# Mutating a minibinder against oligoribonuclease

The target was oligoribonuclease from Candidatus Dependentiae.

Target sequence: MDRLQTNLVWIDLEMTGLNLPEDTILEMASLVTNNNLDIIGYGPALVIHQSDETLAKMDAWNQKYHTASGLVDQVRRSTVSLQEAEEQTLIFLQQFVVTGTASLCGNSVWQDRAFIHQHMPKLDAFLNYRIIDVSSIKEVVRRWYPRSAGAKFVKPDNHRALEDIVQSVEELKYYRTHFFIADVSSLQGT

Starting binder: MTEEEILEERLANALYMTEAAYTVHKRHKREGEKELAAEALYIHEKYKQKAAELQRQLDEARRRSQ

Predicted complex (target, then binder):
Amino acid sequence: MDRLQTNLVWIDLEMTGLNLPEDTILEMASLVTNNNLDIIGYGPALVIHQSDETLAKMDAWNQKYHTASGLVDQVRRSTVSLQEAEEQTLIFLQQFVVTGTASLCGNSVWQDRAFIHQHMPKLDAFLNYRIIDVSSIKEVVRRWYPRSAGAKFVKPDNHRALEDIVQSVEELKYYRTHFFIADVSSLQGT
Amino acid sequence: MTEEEILEERLANALYMTEAAYTVHKRHKREGEKELAAEALYIHEKYKQKAAELQRQLDEARRRSQ
Repeated sequence: MDRLQTNLVWIDLEMTGLNLPEDTILEMASLVTNNNLDIIGYGPALVIHQSDETLAKMDAWNQKYHTASGLVDQVRRSTVSLQEAEEQTLIFLQQFVVTGTASLCGNSVWQDRAFIHQHMPKLDAFLNYRIIDVSSIKEVVRRWYPRSAGAKFVKPDNHRALEDIVQSVEELKYYRTHFFIADVSSLQGT
Repeated sequence: MTEEEILEERLANALYMTEAAYTVHKRHKREGEKELAAEALYIHEKYKQKAAELQRQLDEARRRSQ
């Protein structure tokens, strides 16, 4: 489907780990950009409640990582379920996006898509099947321009979904500026 | 965060959802999408009730701090 409005849905998840089906979602942040990557709406940043039993099953690295960021404490305090997080995100998205039209965007967003497919089937069905994975662009840039200082985009270490997804937008903008042709008219159509 | 600050944050979210769901309801109603309009209205009413309960809890918390 070709959608000329070209609004893009950006989602980042924090998770108990990377192994489906046993791992689950701890935090979800969303935003919408237009095709030019201008942010046109900030979605809710939702900390999702999980039981102490679920949190205790995380490996040592995830235990340390999510405790250091403060996320574990917020998960325990939260009253928001997976279903409620999906619902609130969908209400936000429906203000900016027609069902089925927006590609999902982010870093390693194929992983986020897999978790959404498992845990949030209404959100999965709302999104277009296509993704824009900024990590794939990063890999191409690193391989084609290995000696360029511009090939290394440096991000703050945020540990939280909202800051991370904003940085993903900035990363894609950075690659556009440095590695994509700004004016394709120079590519004479011969 | 204090109890009051937690309740204020939750109330702000419930009020946002109340208004956003009603906006989505109106859009679906205008487009003739009756089932989606009904779903959005249900969500609007749910968060309206949640906001009212959170307001009561916040009022009680504020009185206790007197």

All structures and binding effects here were predicted by computation, not measured.

## Design 1: H28Y

For H28Y, predicted binding went up. Histidine at this site on the binder's first helix had hydrogen-bonded to target Q94. Tyrosine packed against Q94 instead, and binder V24 gained contact with target Q95. The larger ring may have covered this surface better. This became the working design.

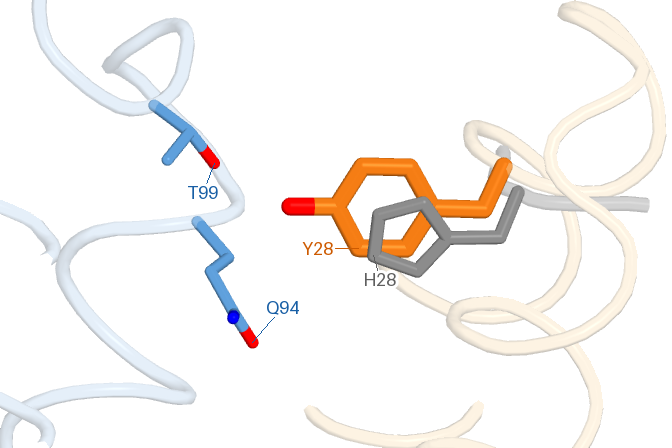
H28Y beside target Q94 and T99, with the old side chain gray, the new one orange and target residues blue. The close-ups each come from a single predicted structure, whose polar contacts are dashed; the discussion ignores those that don't recur across predictions.

## Design 2: A20H+E39K

In this binder, A20H+E39K was predicted to reduce binding sharply. Binder A20, on the first helix, had grazed target I91 and Q95, while binder E39, on the second, had brushed target K122. The variant could not be placed reliably on the target. Histidine may have crowded the interface, but neither mutation was tested alone, and both were dropped.

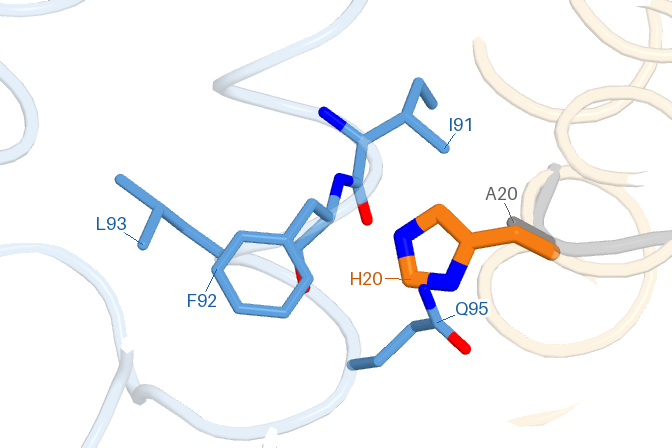
A20H laid onto the earlier design's pose, near target I91, F92 and Q95.

## Design 3: I43E

In the I43E variant, the modelled interaction was greatly weakened. Glutamate still packed from the second helix against target E87 and I91, but brought its negative charge close to that of E87. Binder Y16, A21 and Y47 also lost target contacts. Repulsion and the loss of a nonpolar side chain were plausible causes, and isoleucine stayed.

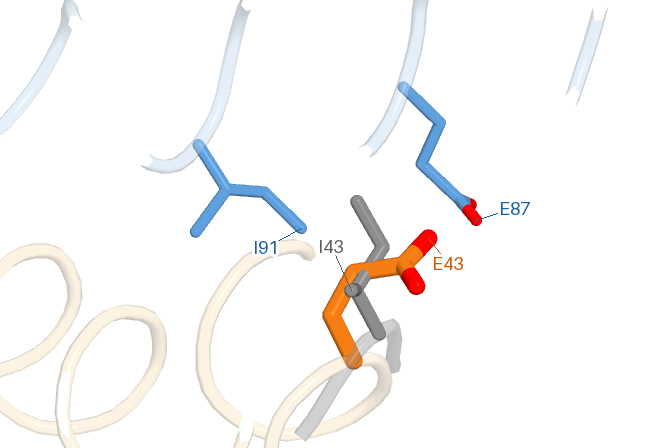
I43E with target E87 and I91.

## Design 4: Y28M+I43F

Y28M+I43F gave a looser predicted binder than the working design. Methionine lost the packing on target Q94. Phenylalanine still lay against target E87 and I91, but binder Y16, A21 and Y47 lost the same contacts as with I43E, perhaps because the ring displaced its neighbors. Either mutation could have been responsible, and neither was kept.

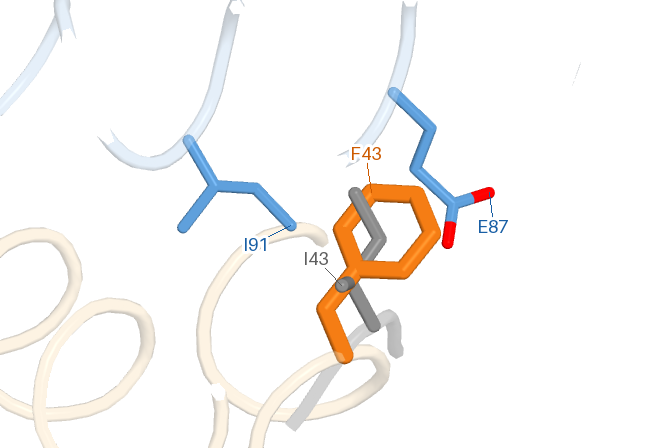
I43F against target E87 and I91.

## Design 5: V24Y

The prediction for V24Y was a steep fall in binding. Valine on the first helix had nestled among target I91, Q94 and Q95, whereas tyrosine yielded no dependable binding arrangement. The space was probably too small for an aromatic ring, and valine was retained.

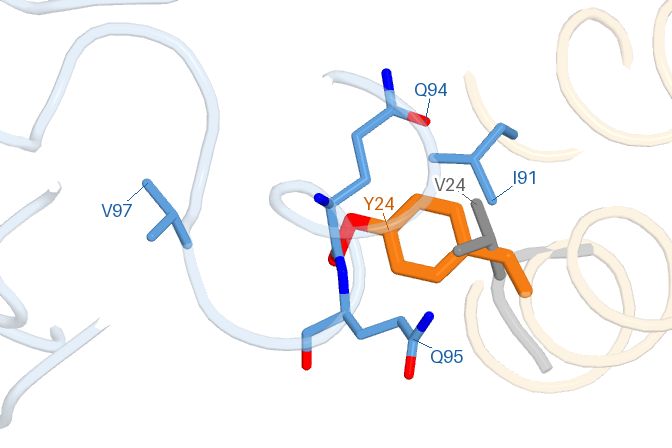
V24Y among target I91, Q94, Q95 and V97.

## Design 6: Y28N+Y47K

Y28N+Y47K greatly reduced computed binding. Asparagine replaced packing on target Q94 with a hydrogen bond. On the binder's second helix, Y47 had hydrogen-bonded to target E87 and Q88 and rested against Q88, but lysine hardly reached the target. Binder K50 also lost its salt bridge to target E84. The pair was discarded, apparently a poor substitute for the aromatic rings.

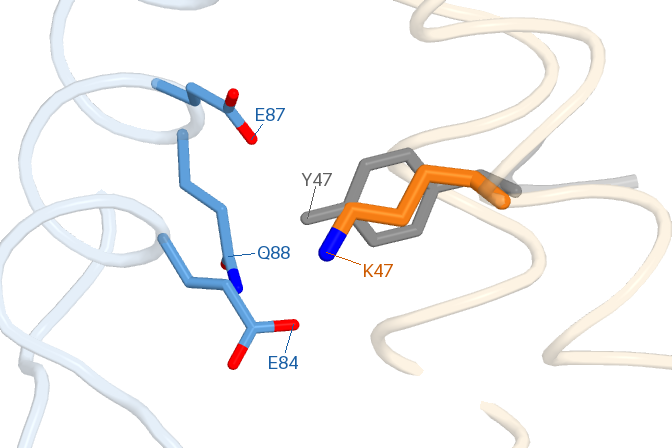
Y47K near target E84, E87 and Q88.

## Design 7: R10T+R27E

With R10T+R27E, the predicted interaction was much weaker. Both arginines had donated hydrogen bonds from the first helix to the target backbone, binder R10 at target R77 and binder R27 at target Q94 and V97. The short threonine made no lasting contact, and glutamate bonded to the backbone of target M1 instead. Binder V24 and K50 lost contacts too. Neither mutation advanced.

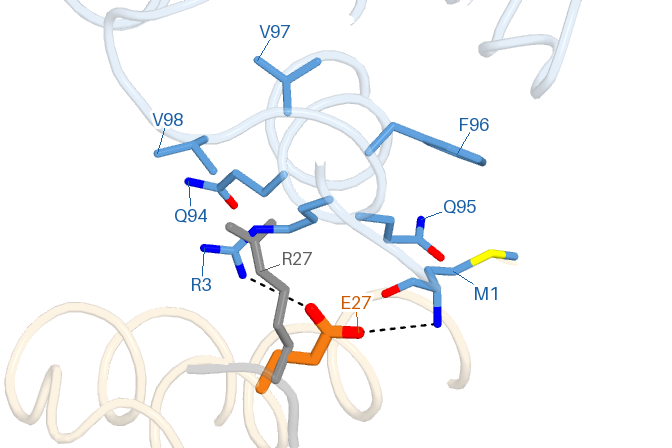
R27E with target M1, R3, Q94 and V97.

## Design 8: N13Y+T23S

N13Y+T23S produced a far looser binder in the prediction. On the first helix, tyrosine preserved asparagine's hydrogen bond to target Q88 and added packing, while serine gave up a marginal contact with target Q95. Binder R10 lost its bond to target R77, and binder V24 its packing on target I91 and Q95. These losses may have outweighed the local gain, and the pair was set aside.

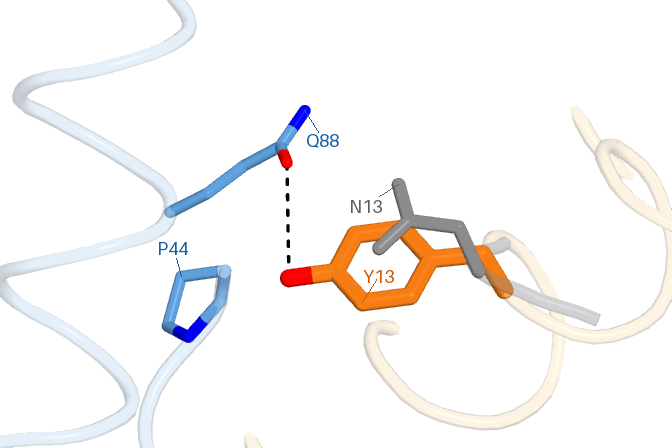
N13Y beside target P44 and Q88.

## Design 9: Y42R

For Y42R, computed binding rose. Tyrosine on the second helix had made no persistent target contact, and arginine only skimmed target E87. A positive charge near that acid may have helped, though so light a contact did not fully explain the gain. Y42R joined H28Y in the working design.

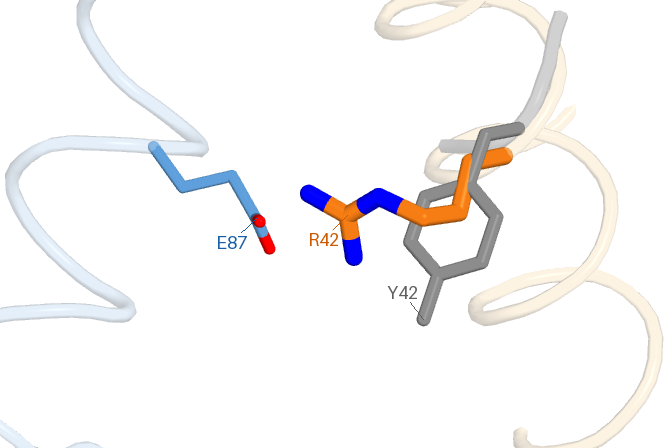
Y42R near target E87.

## Design 10: A52E

A52E did not appreciably alter predicted binding. Neither alanine nor glutamate engaged the target from this second-helix position, which probably explained the tolerance. Alanine stayed.

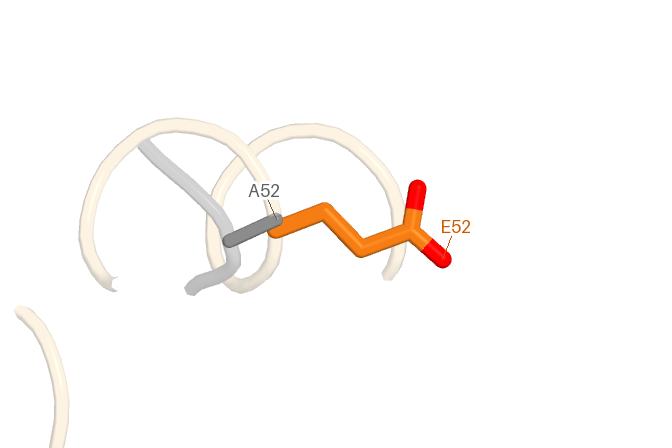
A52E, with no target residue close enough to draw.

## Design 11: V24K+Y47H

In the V24K+Y47H variant, the computed interaction was severely weakened. Binder V24 had packed against target I91, Q94 and Q95, and binder Y47 had bonded to target E87 and Q88. No trustworthy complex emerged to show the new contacts. Burying lysine's charge or shortening the aromatic side chain could each have hurt, and both mutations were dropped.

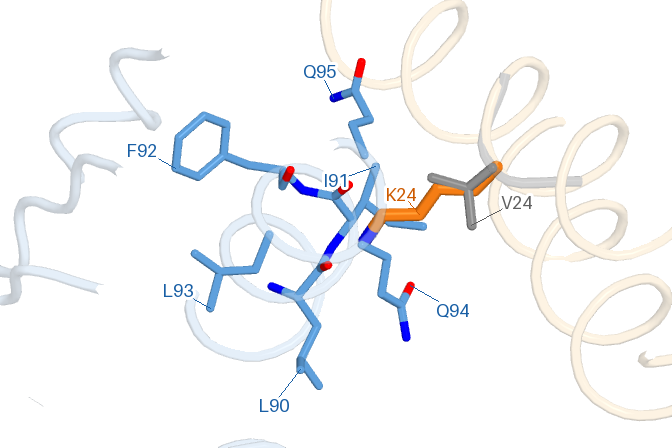
V24K laid onto the earlier design's pose, near target I91, Q94 and Q95.

## Design 12: Y28H

The reversion Y28H was predicted to bind more loosely than the working design. There, tyrosine had both packed against target Q94 and hydrogen-bonded to it. Histidine kept only the bond, and binder R27 lost its link to the backbone of target V97. This again suggested that the packing mattered, and tyrosine remained.

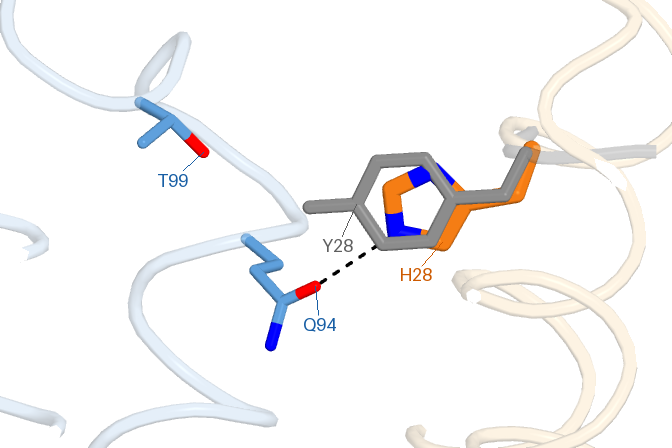
Y28H beside target Q94 and T99.

## Design 13: R27I+K50R

The prediction for R27I+K50R was stronger binding. Isoleucine traded arginine's backbone hydrogen bonds for packing on target R3, while binder R50, on the second helix, maintained the salt bridge to target E84. Binder E31 gained a salt bridge to target R3, and binder Y47 a hydrogen bond to target E84. Removing a positive charge near target R3 may have helped, but neither mutation could be credited alone. Both entered the working design.

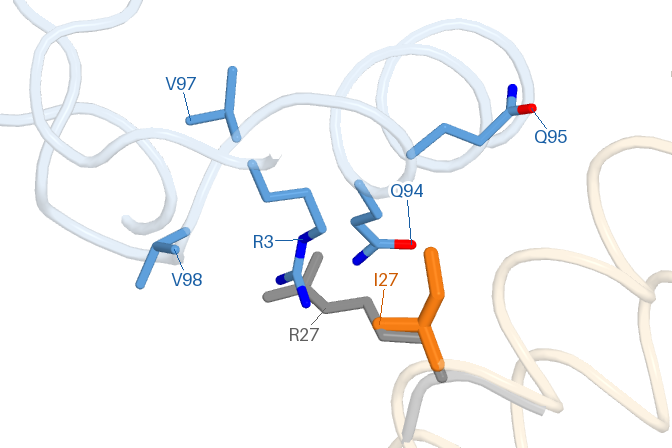
R27I with target R3, Q94 and V97.

## Design 14: M1W

M1W left modelled binding about the same. At the binder's N-terminus, tryptophan packed against target R77, which methionine had scarcely reached. A contact from a presumably mobile loop may have been worth little, and the mutation was not kept.

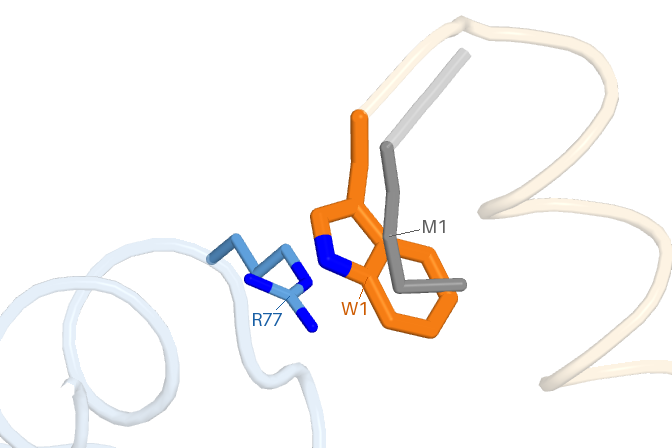
M1W beside target R77.

## Design 15: I43V

With I43V, the predicted interaction was essentially preserved. Valine packed against target E87 and I91 as isoleucine had, suggesting that a slightly smaller branched, nonpolar side chain sufficed. The working design kept isoleucine.

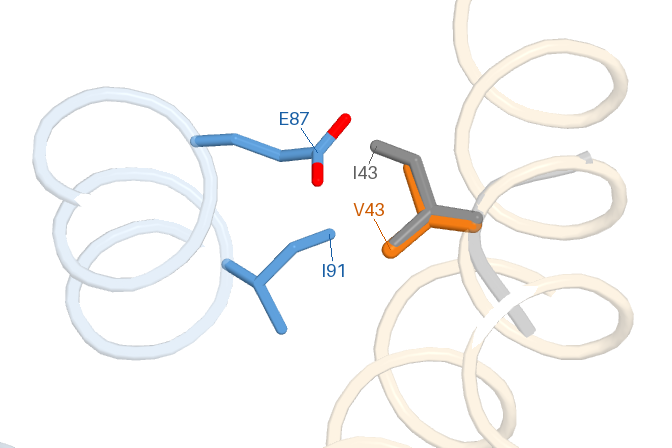
I43V against target E87 and I91.

## Design 16: R30A+L36A

R30A+L36A was expected to bind about as tightly as the working design. These positions, one on each binder helix, made no sustained target contact before or after. Binder I27 gained packing on target Q95 without evident benefit, and the pair was not adopted.

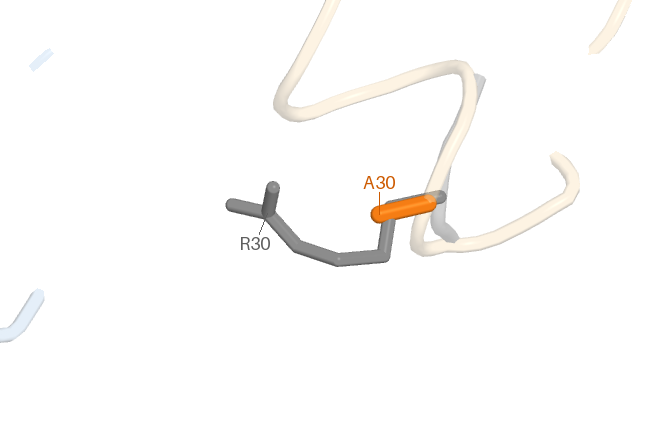
R30A, with no target residue near enough to draw.

## The final design: R27I+H28Y+Y42R+K50R

Design 13 was the best overall, with a confidently modelled interface and far better predicted binding than the start.

Final binder: MTEEEILEERLANALYMTEAAYTVHKIYKREGEKELAAEALRIHEKYKQRAAELQRQLDEARRRSQ

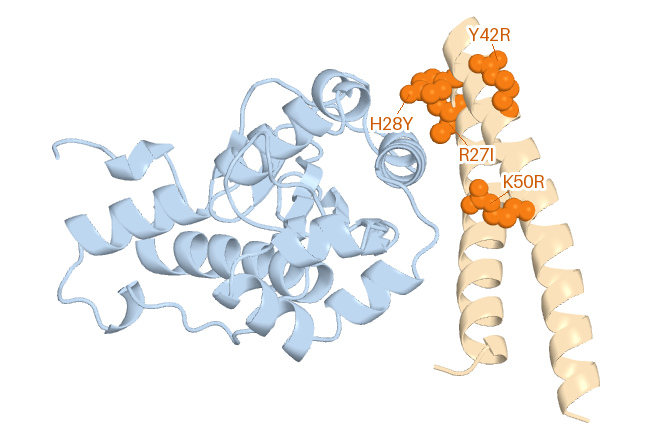
The final complex, with the target pale blue, the binder pale orange and side chains that differ from the start as orange spheres.

## What this target wants from a binder

The predictions favored nonpolar packing around target I91, supplied by binder M17, A21, a compact V24, and isoleucine or valine at position 43. Around this patch, binder Y28 covered target Q94, and binder Y47 hydrogen-bonded to target E84, E87 and Q88. Binder R10, N13 and Y16 added hydrogen bonds to target R77, Q88 and Q95, respectively.

They also favored positive side chains at binder positions 42, 46 and 50, facing target E87 and E84. Binder I27 and E31 suited target R3, although I27 was evaluated only alongside R50.

The predictions argued against a large ring at binder position 24, an acid at 43 and histidine in place of Y28. Replacing binder R10, N13, A20 or Y47 also looked risky, though that evidence came only from paired mutations.